The target was the medium subunit of propanediol dehydratase from Veillonella, possibly a single domain of it.

Target sequence: MEVIIAPKPTIMIYHHPNVSVETIQDLLFGIEEEGIPYSLEARAASDDILLMADEASHASALSVGVGCSADTLVLSYKNLPPHQFIYRLRNYKQAKQTMRALGANAARLVKGNPFKTDPGLEVAF

Starting nanobody binder, numbered sequentially rather than by an antibody scheme: QVQLVESGGGLVQVGGSLRLSCVVSGSKLGLLSVGWYRQAPGKRREMVADIDFADDIEYAGSVKGRFTISRDNAKKTSYLQMNNVKPEDTGVYYCRLTLTRDYWGQGTQVTVSS

Computed backbone of the complex, before any changes:
């Protein structure tokens, strides 16, 4: 009898190597408070944060990705048209409440629940 | 502002086919999660079909194999293809889109006659 072990399905967060867990802690709290698991993976730094979020969404078994640079967070999902995002937050170190809302919205996308509104989130819709 | 408009309803014979459309306006994002619901007189609104942001589809047991949900994100339109319709399919059909709240269309009437 063969047991098939599949990876735990998670929201995927790709981040620049110099970004610490402490720096994005409120993003992670937002995801966690909505009850959806996440994975973190350091990726080579790139100026194309939209691509990083897109790649994370394709790596995610939940089809939801977050790209995280030193100053910008982007939420995406794998069926978005090219060069689009759902939410973007620039200068997130100064906006912990907004970062938490972004994390919650990543999880709410998975659950199909209405997104939180926050004036600090740049919306694509 | 986000608006949903259903169309394609009408009178259809038992065993016939009908195609419903839901056009979404006021959003730059494609359709994330779209659901079709129906309400017969004196009954609760019930889910008929749902397609989520990742293209996972769910059907009510009563329509499985007869109805097909789809969407075209470029046109921001969802479709409900209704085949082999039955009298119990009669009702007002609504589409639902979830963004920062649930948005509902005003509905389109489907009446199945023998």
């Amino acid at each position: 009898m063969e047991v098939i072990i599949a990876p735990k399905p998670t929201i995927m967060i790709y981040h620049h190597p110099n970004v610490s867990v402490e720096t994005i802690q409120d993003l992670l709290f937002g995801i966690e408070e909505e009850g959806i698991p996440y994975s973190l993976e350091a990726r080579a730094a790139s100026d194309d944060i939209l691509l990083m979020a897109d790649e994370a969404s394709h790596a995610s078994a939940l089809s939801v990705g977050v790209g995280c640079s030193a100053d910008t967070l982007v939420l995406s999902y794998k069926n978005l048209p090219p060069h689009q995002f759902i939410y973007r937050l620039r200068n997130y170190k100064q906006a912990k409440q907004t970062m938490r809302a972004l994390g919650a919205n990543a999880a709410r996308l998975v659950k199909g629940n209405p997104f939180k509104t926050d004036p600090g989130l740049e919306v694509a819709f | 502002q986000v608006q949903l408009v259903e169309s394609g309803g009408g009178l259809v014979q038992v065993g016939g086919s009908l195609r419903l459309s839901c056009v979404v306006s006021g959003s730059k994002l494609g359709l994330l999660s779209v659901g079709w619901y129906r309400q017969a007189p004196g009954k609760r609104r019930e889910m008929v079909a749902d397609i989520d942001f990742a293209d996972d589809i769910e059907y009510a047991g009563s329509v499985k194999g007869r109805f097909t949900i789809s969407r075209d994100n470029a046109k921001k339109t969802s479709y409900l293809q209704m085949n082999n319709v039955k009298p119990e399919d009669t009702g007002v059909y609504y589409c639902r889109l979830t963004l920062t709240r649930d948005y509902w269309g005003q509905g389109t009437q489907v009446t199945v006659s023998s």

All structures and effects on binding described here were computed predictions, not laboratory measurements.

The first candidate, D102Y, seemed to enhance predicted affinity greatly. In the binder's CDR3 loop, D102 had only grazed target P114, whereas Y102 rested against it. Aromatic rings stack well on proline, which probably made tyrosine a better partner than a short, charged side chain. This design became the parent sequence, the best so far and the basis for further changes.

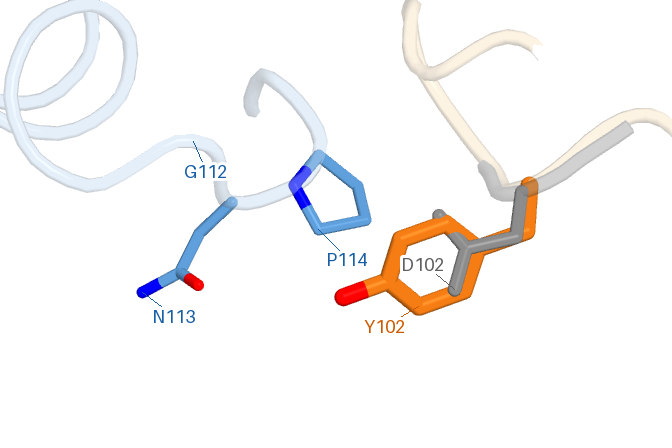
D102Y beside target G112, N113 and P114, with the old side chain in gray, the new one in orange and target residues in blue. Here and below, any dashes link polar atoms that lie close in one sampled model; the description keeps to bonds found in a majority of the models.

T100S, when placed in the parent sequence, appeared unfavorable to predicted binding. T100 in CDR3 had sat against target T117 and F125, while S100 only brushed those residues, P114 and F115. Serine keeps the hydroxyl of threonine but lacks its methyl group, so that methyl likely supplied useful packing. T100 was kept.

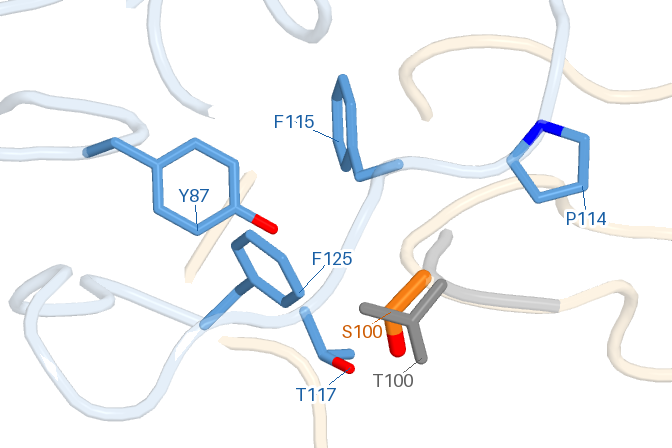
T100S with target Y87, P114, F115, T117 and F125.

Computed affinity following S33Y stayed about level with that of the parent sequence. S33 in CDR1 had made no stable contact, whereas Y33 hydrogen-bonded to the backbone of target L109 and V110 and lay against L109 and G112. Binder L99, however, lost its packing with target F125, which may have offset the gain. The change was not adopted from this candidate.

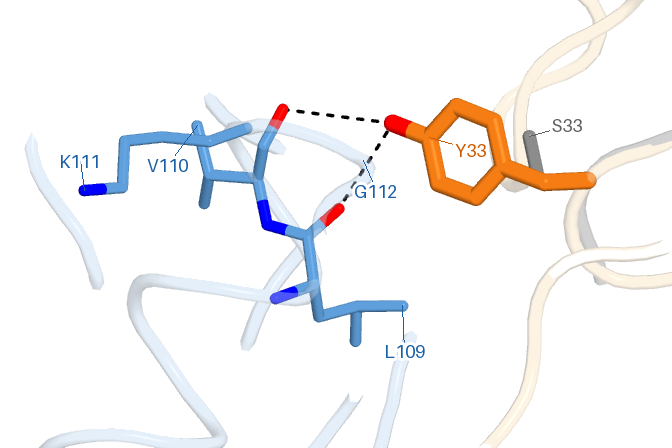
S33Y with target L109, V110, K111 and G112.

The binder bearing T100Y was predicted to stick to the target far less well than the parent sequence. Y100 kept the contacts with target T117 and F125 and added F115, and binder K28 also came to rest on F125. These added contacts did not explain the drop, though the large ring may have fitted only at a cost to the loop's shape. The change was discarded.

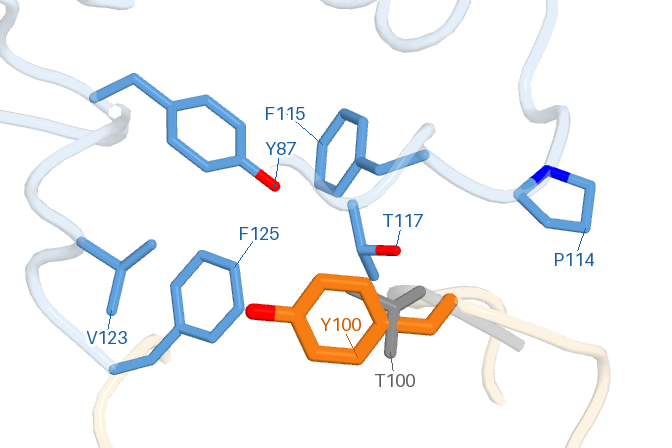
T100Y among target Y87, P114, F115, T117, V123 and F125.

T98V left the binder's modelled hold on the target much as it was in the parent sequence. At this CDR3 position, both side chains lay against target N113 and P114. Valine has nearly the shape of threonine, with a methyl in place of the hydroxyl, suggesting that shape mattered more here than polarity. The parent sequence retained T98.

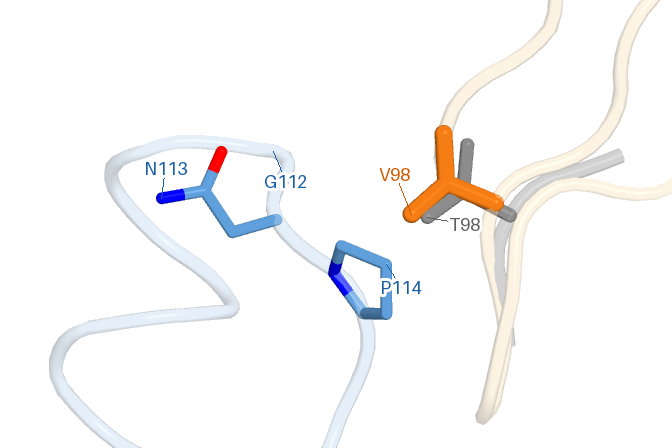
T98V next to target G112, N113 and P114.

F53D seemed to diminish predicted affinity sharply relative to the parent sequence. F53 in CDR2 had nestled among target S63, V64, Y77, L109 and V110, with a backbone hydrogen bond to N79. With D53, the binding arrangement was too uncertain for contacts to be read. A small, charged side chain would presumably fill this largely hydrophobic site poorly and be costly to strip of water. F53 stayed.

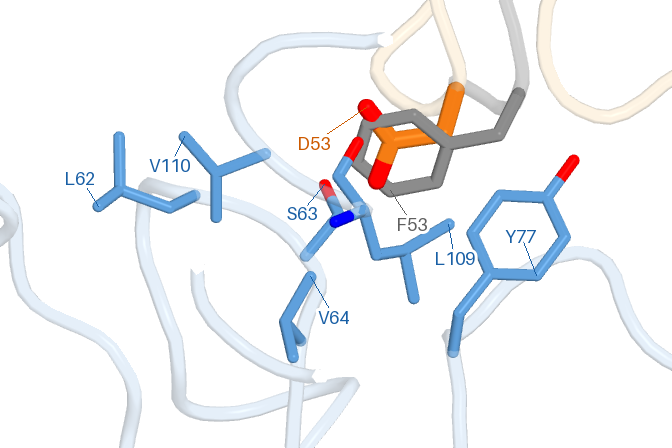
F53D among target L62, S63, V64, Y77, L109 and V110.

Introduced into the parent sequence, L29S appeared to work against computed binding. L29 in CDR1 had leaned on target A124 and F125, and S29 reached only F125. The small, polar serine probably covered less of this nonpolar end of the target chain, and the change was dropped.

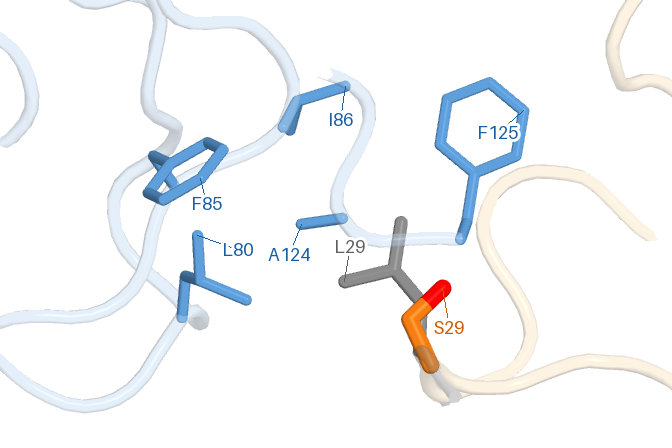
L29S with target L80, F85, I86, A124 and F125.

Predicted affinity decreased following T98P, with the parent sequence as reference. P98 met target G112 instead of N113 and P114, the residues that both threonine and valine had reached. Proline lacks their branched shape and restricts the backbone, either of which could have shifted the contact. It was not carried forward.

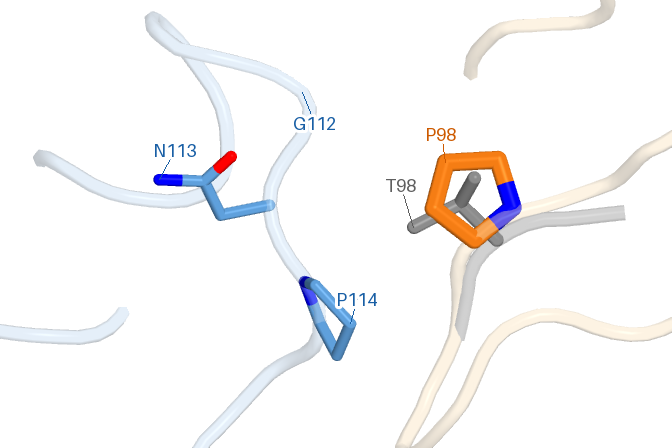
T98P beside target G112, N113 and P114.

The candidate carrying T100L was expected to adhere less well than the parent sequence. L100 still lay against target F125 but no longer against T117. Together with the serine and tyrosine results, this suggested that the site suited the particular size and shape of threonine, and that extra hydrophobic bulk was no substitute. T100 again stayed.

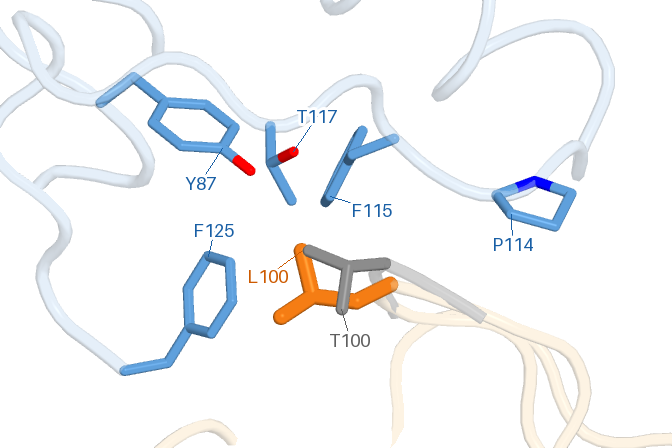
T100L with target Y87, P114, F115, T117 and F125.

S27E left the predicted grip on the target looser than that of the parent sequence. S27 in CDR1 had lightly touched target F125, and E27 found no lasting partner. Elsewhere, binder L31 gained contact with target Y77, but binder L32 lost target F115 and binder D55 lost its hydrogen bond to target N79. The longer, charged side chain may have altered how the loops sat, and it was rejected.

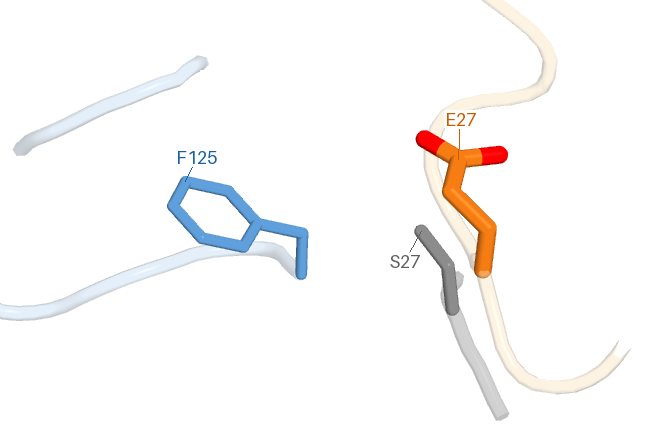
S27E shown with target F125.

Y102N seemed to weaken modelled affinity compared with the parent sequence. N102 made no consistent contact where the tyrosine had covered target P114, and binder T98 also came away from target N113. A short amide was probably unable to replace the broad face of the ring. Y102 was retained.

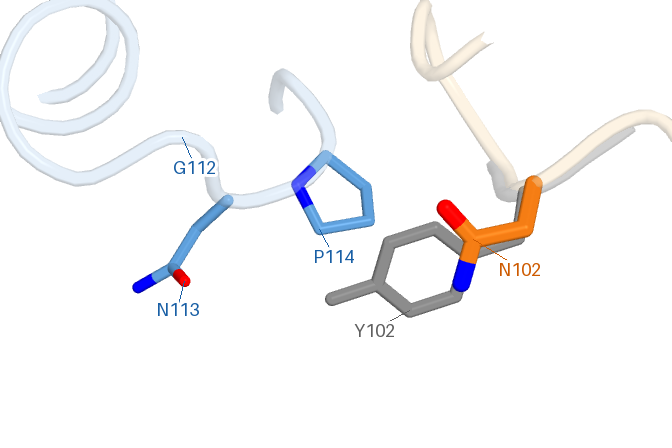
Y102N near target G112, N113 and P114.

It seemed that Y102T, placed in the parent sequence, was highly unfavorable to predicted binding. T102 only skimmed target P114, again pointing to the value of an aromatic ring against that proline. The contacts did not show why threonine fared worse than asparagine. The parent sequence was unchanged.

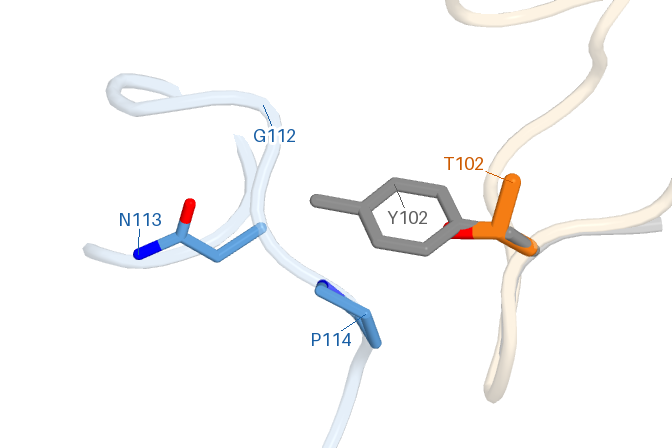
Y102T near target G112, N113 and P114.

Following D55T, computed affinity fell far below that of the parent sequence. D55 in CDR2 had hydrogen-bonded to target N79, which T55 scarcely reached, and binder L32 lost its contact with target F115. These losses may have contributed, as might the effect of a branched, uncharged residue on the loop's shape, but the candidate could not separate them. D55 was kept.

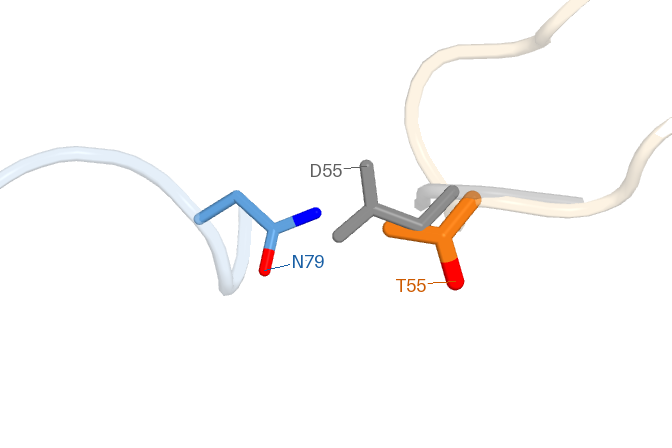
D55T shown with target N79.

The binder bearing K28V+L29F was predicted to stick less well than the parent sequence. In CDR1, K28 had brushed target A124 and F125, and V28 brushed only F125. F29 gave up the leucine's contacts with A124 and F125 and lay on target L80, P81 and Q84 instead. Leaving the end of the target chain may have been costly, but neither change was tried alone, so neither could take the blame. Both were dropped.

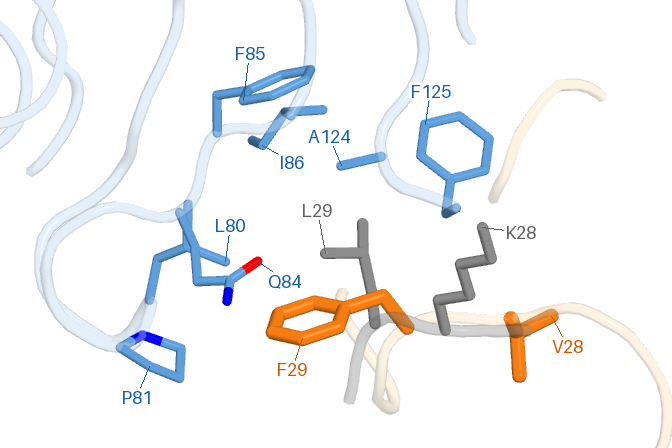
K28V+L29F with target L80, P81, Q84, A124 and F125.

L29I+F53L loosened the computed hold on the target relative to the parent sequence. Binder I29 kept target F125 and exchanged A124 for L80. Binder L53 retained target S63, Y77, L109 and V110, but lost V64 and the backbone hydrogen bond to N79. Binder D55 also lost its bond to N79, while binder L32 gained target L109. Leucine may have filled the hydrophobic site less fully than phenylalanine, although the effects of the paired changes could not be separated. Neither was kept.

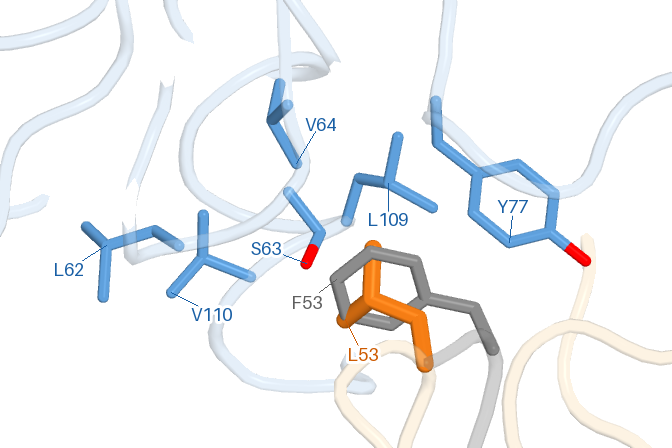
F53L among target L62, S63, V64, Y77, L109 and V110.

T100W seemed to reduce predicted affinity severely against the parent sequence. Where T100 had fitted against target T117 and F125, the tryptophan variant could not be placed reliably. Both large aromatics had now fared worse here than serine or leucine, consistent with limited room at this point in CDR3. The change was discarded.

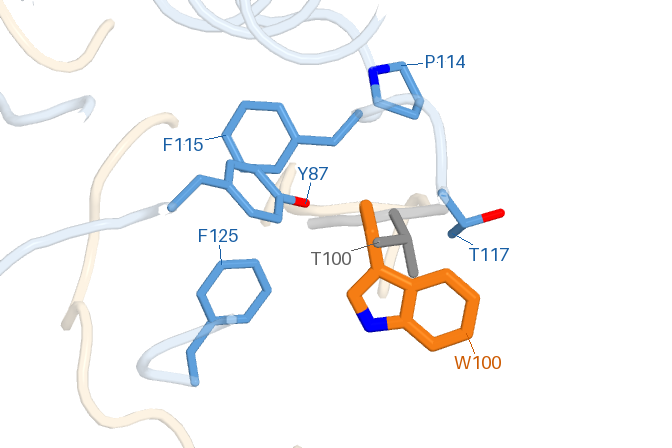
T100W with target Y87, P114, F115, T117 and F125.

G30N+S33Y, when placed in the parent sequence, appeared favorable to predicted binding. Neither original CDR1 residue had held a stable contact. N30 hydrogen-bonded to target Y77 and the backbone of N79, while Y33 bonded to the backbone of target L109, V110 and G112 and rested on G112. Because S33Y alone had made little difference, the gain probably depended on G30N, either by itself or in cooperation with the tyrosine. Both changes entered the parent sequence.

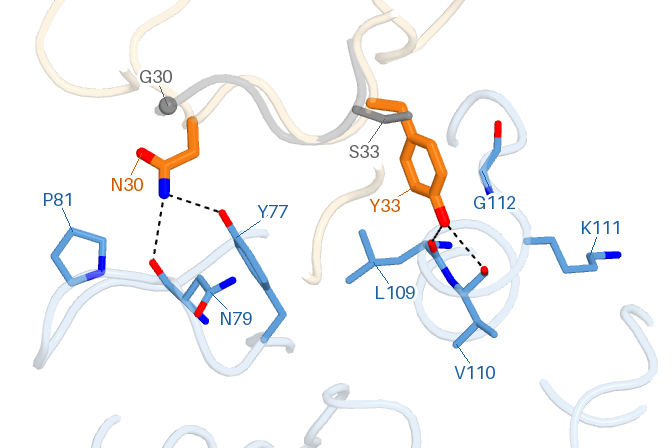
G30N+S33Y with target Y77, N79, L109, V110 and G112.

Modelled affinity increased following A54L, with the updated parent sequence as reference. A54 in CDR2 had only grazed target S63 and N79, whereas L54 settled against S63 and K78, plausibly using the nonpolar stretch of the lysine. Binder L99 also gained packing with target F115. Binder F53 lost target S63, and binder D55 lost its hydrogen bond to target N79, so that bond was apparently dispensable in this setting. A54L was carried forward.

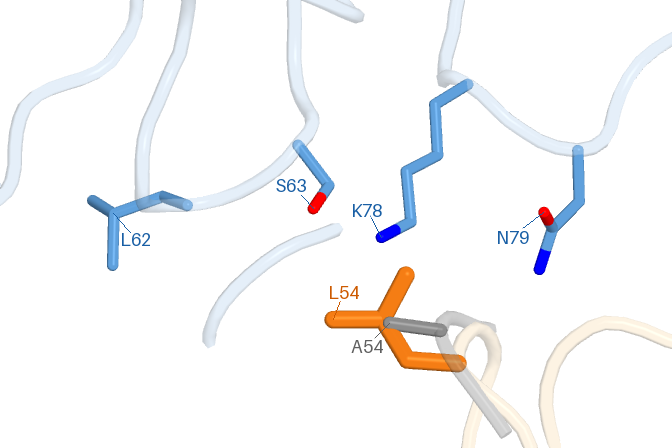
A54L beside target L62, S63, K78 and N79.

The candidate with L32I was expected to cling to the target less well than the parent sequence. I32 in CDR1 met target Y77 and F115, just as leucine had. However, binder L54 lost target K78 and binder L99 lost its packing with target F115, while binder F53 regained target S63. Branching closer to the backbone may have nudged the neighboring loops. L32 was kept.

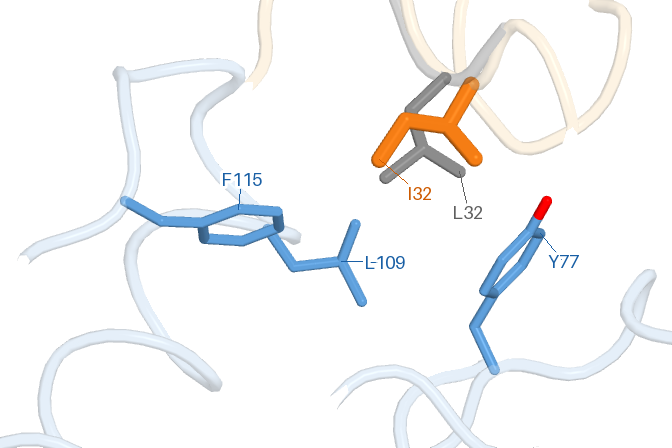
L32I with target Y77, L109 and F115.

The best design overall carried G30N+S33Y+A54L+D102Y. It was predicted to bind far better than the starting nanobody, and its interface was modelled with confidence.

Final sequence: QVQLVESGGGLVQVGGSLRLSCVVSGSKLNLLYVGWYRQAPGKRREMVADIDFLDDIEYAGSVKGRFTISRDNAKKTSYLQMNNVKPEDTGVYYCRLTLTRYYWGQGTQVTVSS

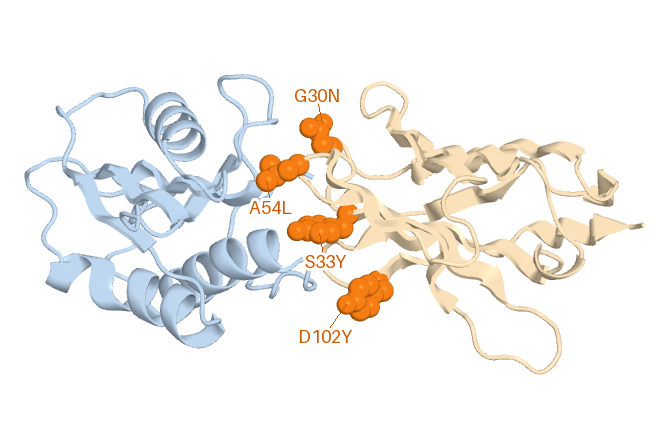
The whole final complex, with the target in pale blue, the binder in pale orange and the side chains of G30N+S33Y+A54L+D102Y as orange spheres.

The predictions favored a binder that engaged the target with all three CDR loops. In CDR2, they favored aromatic F53 against target V64, Y77, L109 and V110, a larger nonpolar side chain at binder position 54 against target S63 and K78, and aspartate over threonine at binder position 55, although its hydrogen bond was absent from the final design. In CDR1, the preferred residues were L29 on target I86 and F125 and L32 on target Y77 and F115, along with the binder pair N30 and Y33, which hydrogen-bonded to target Y77 and to the backbone of target L109 and V110, respectively.

In CDR3, the predictions favored an aromatic ring at position 102 against target P114 and a small branched residue, threonine or valine, at position 98 beside target N113 and P114. Binder L99, which was never varied, paired backbone to backbone with target F115, and binder T100 suited target T117 and F125 better than any replacement tried. On the binder, the predictions argued against negative charge at positions 27 and 53, serine at 29, isoleucine at 32, proline at 98, small polar residues at 102 and large aromatics at 100, even where the extra bulk touched more of the target.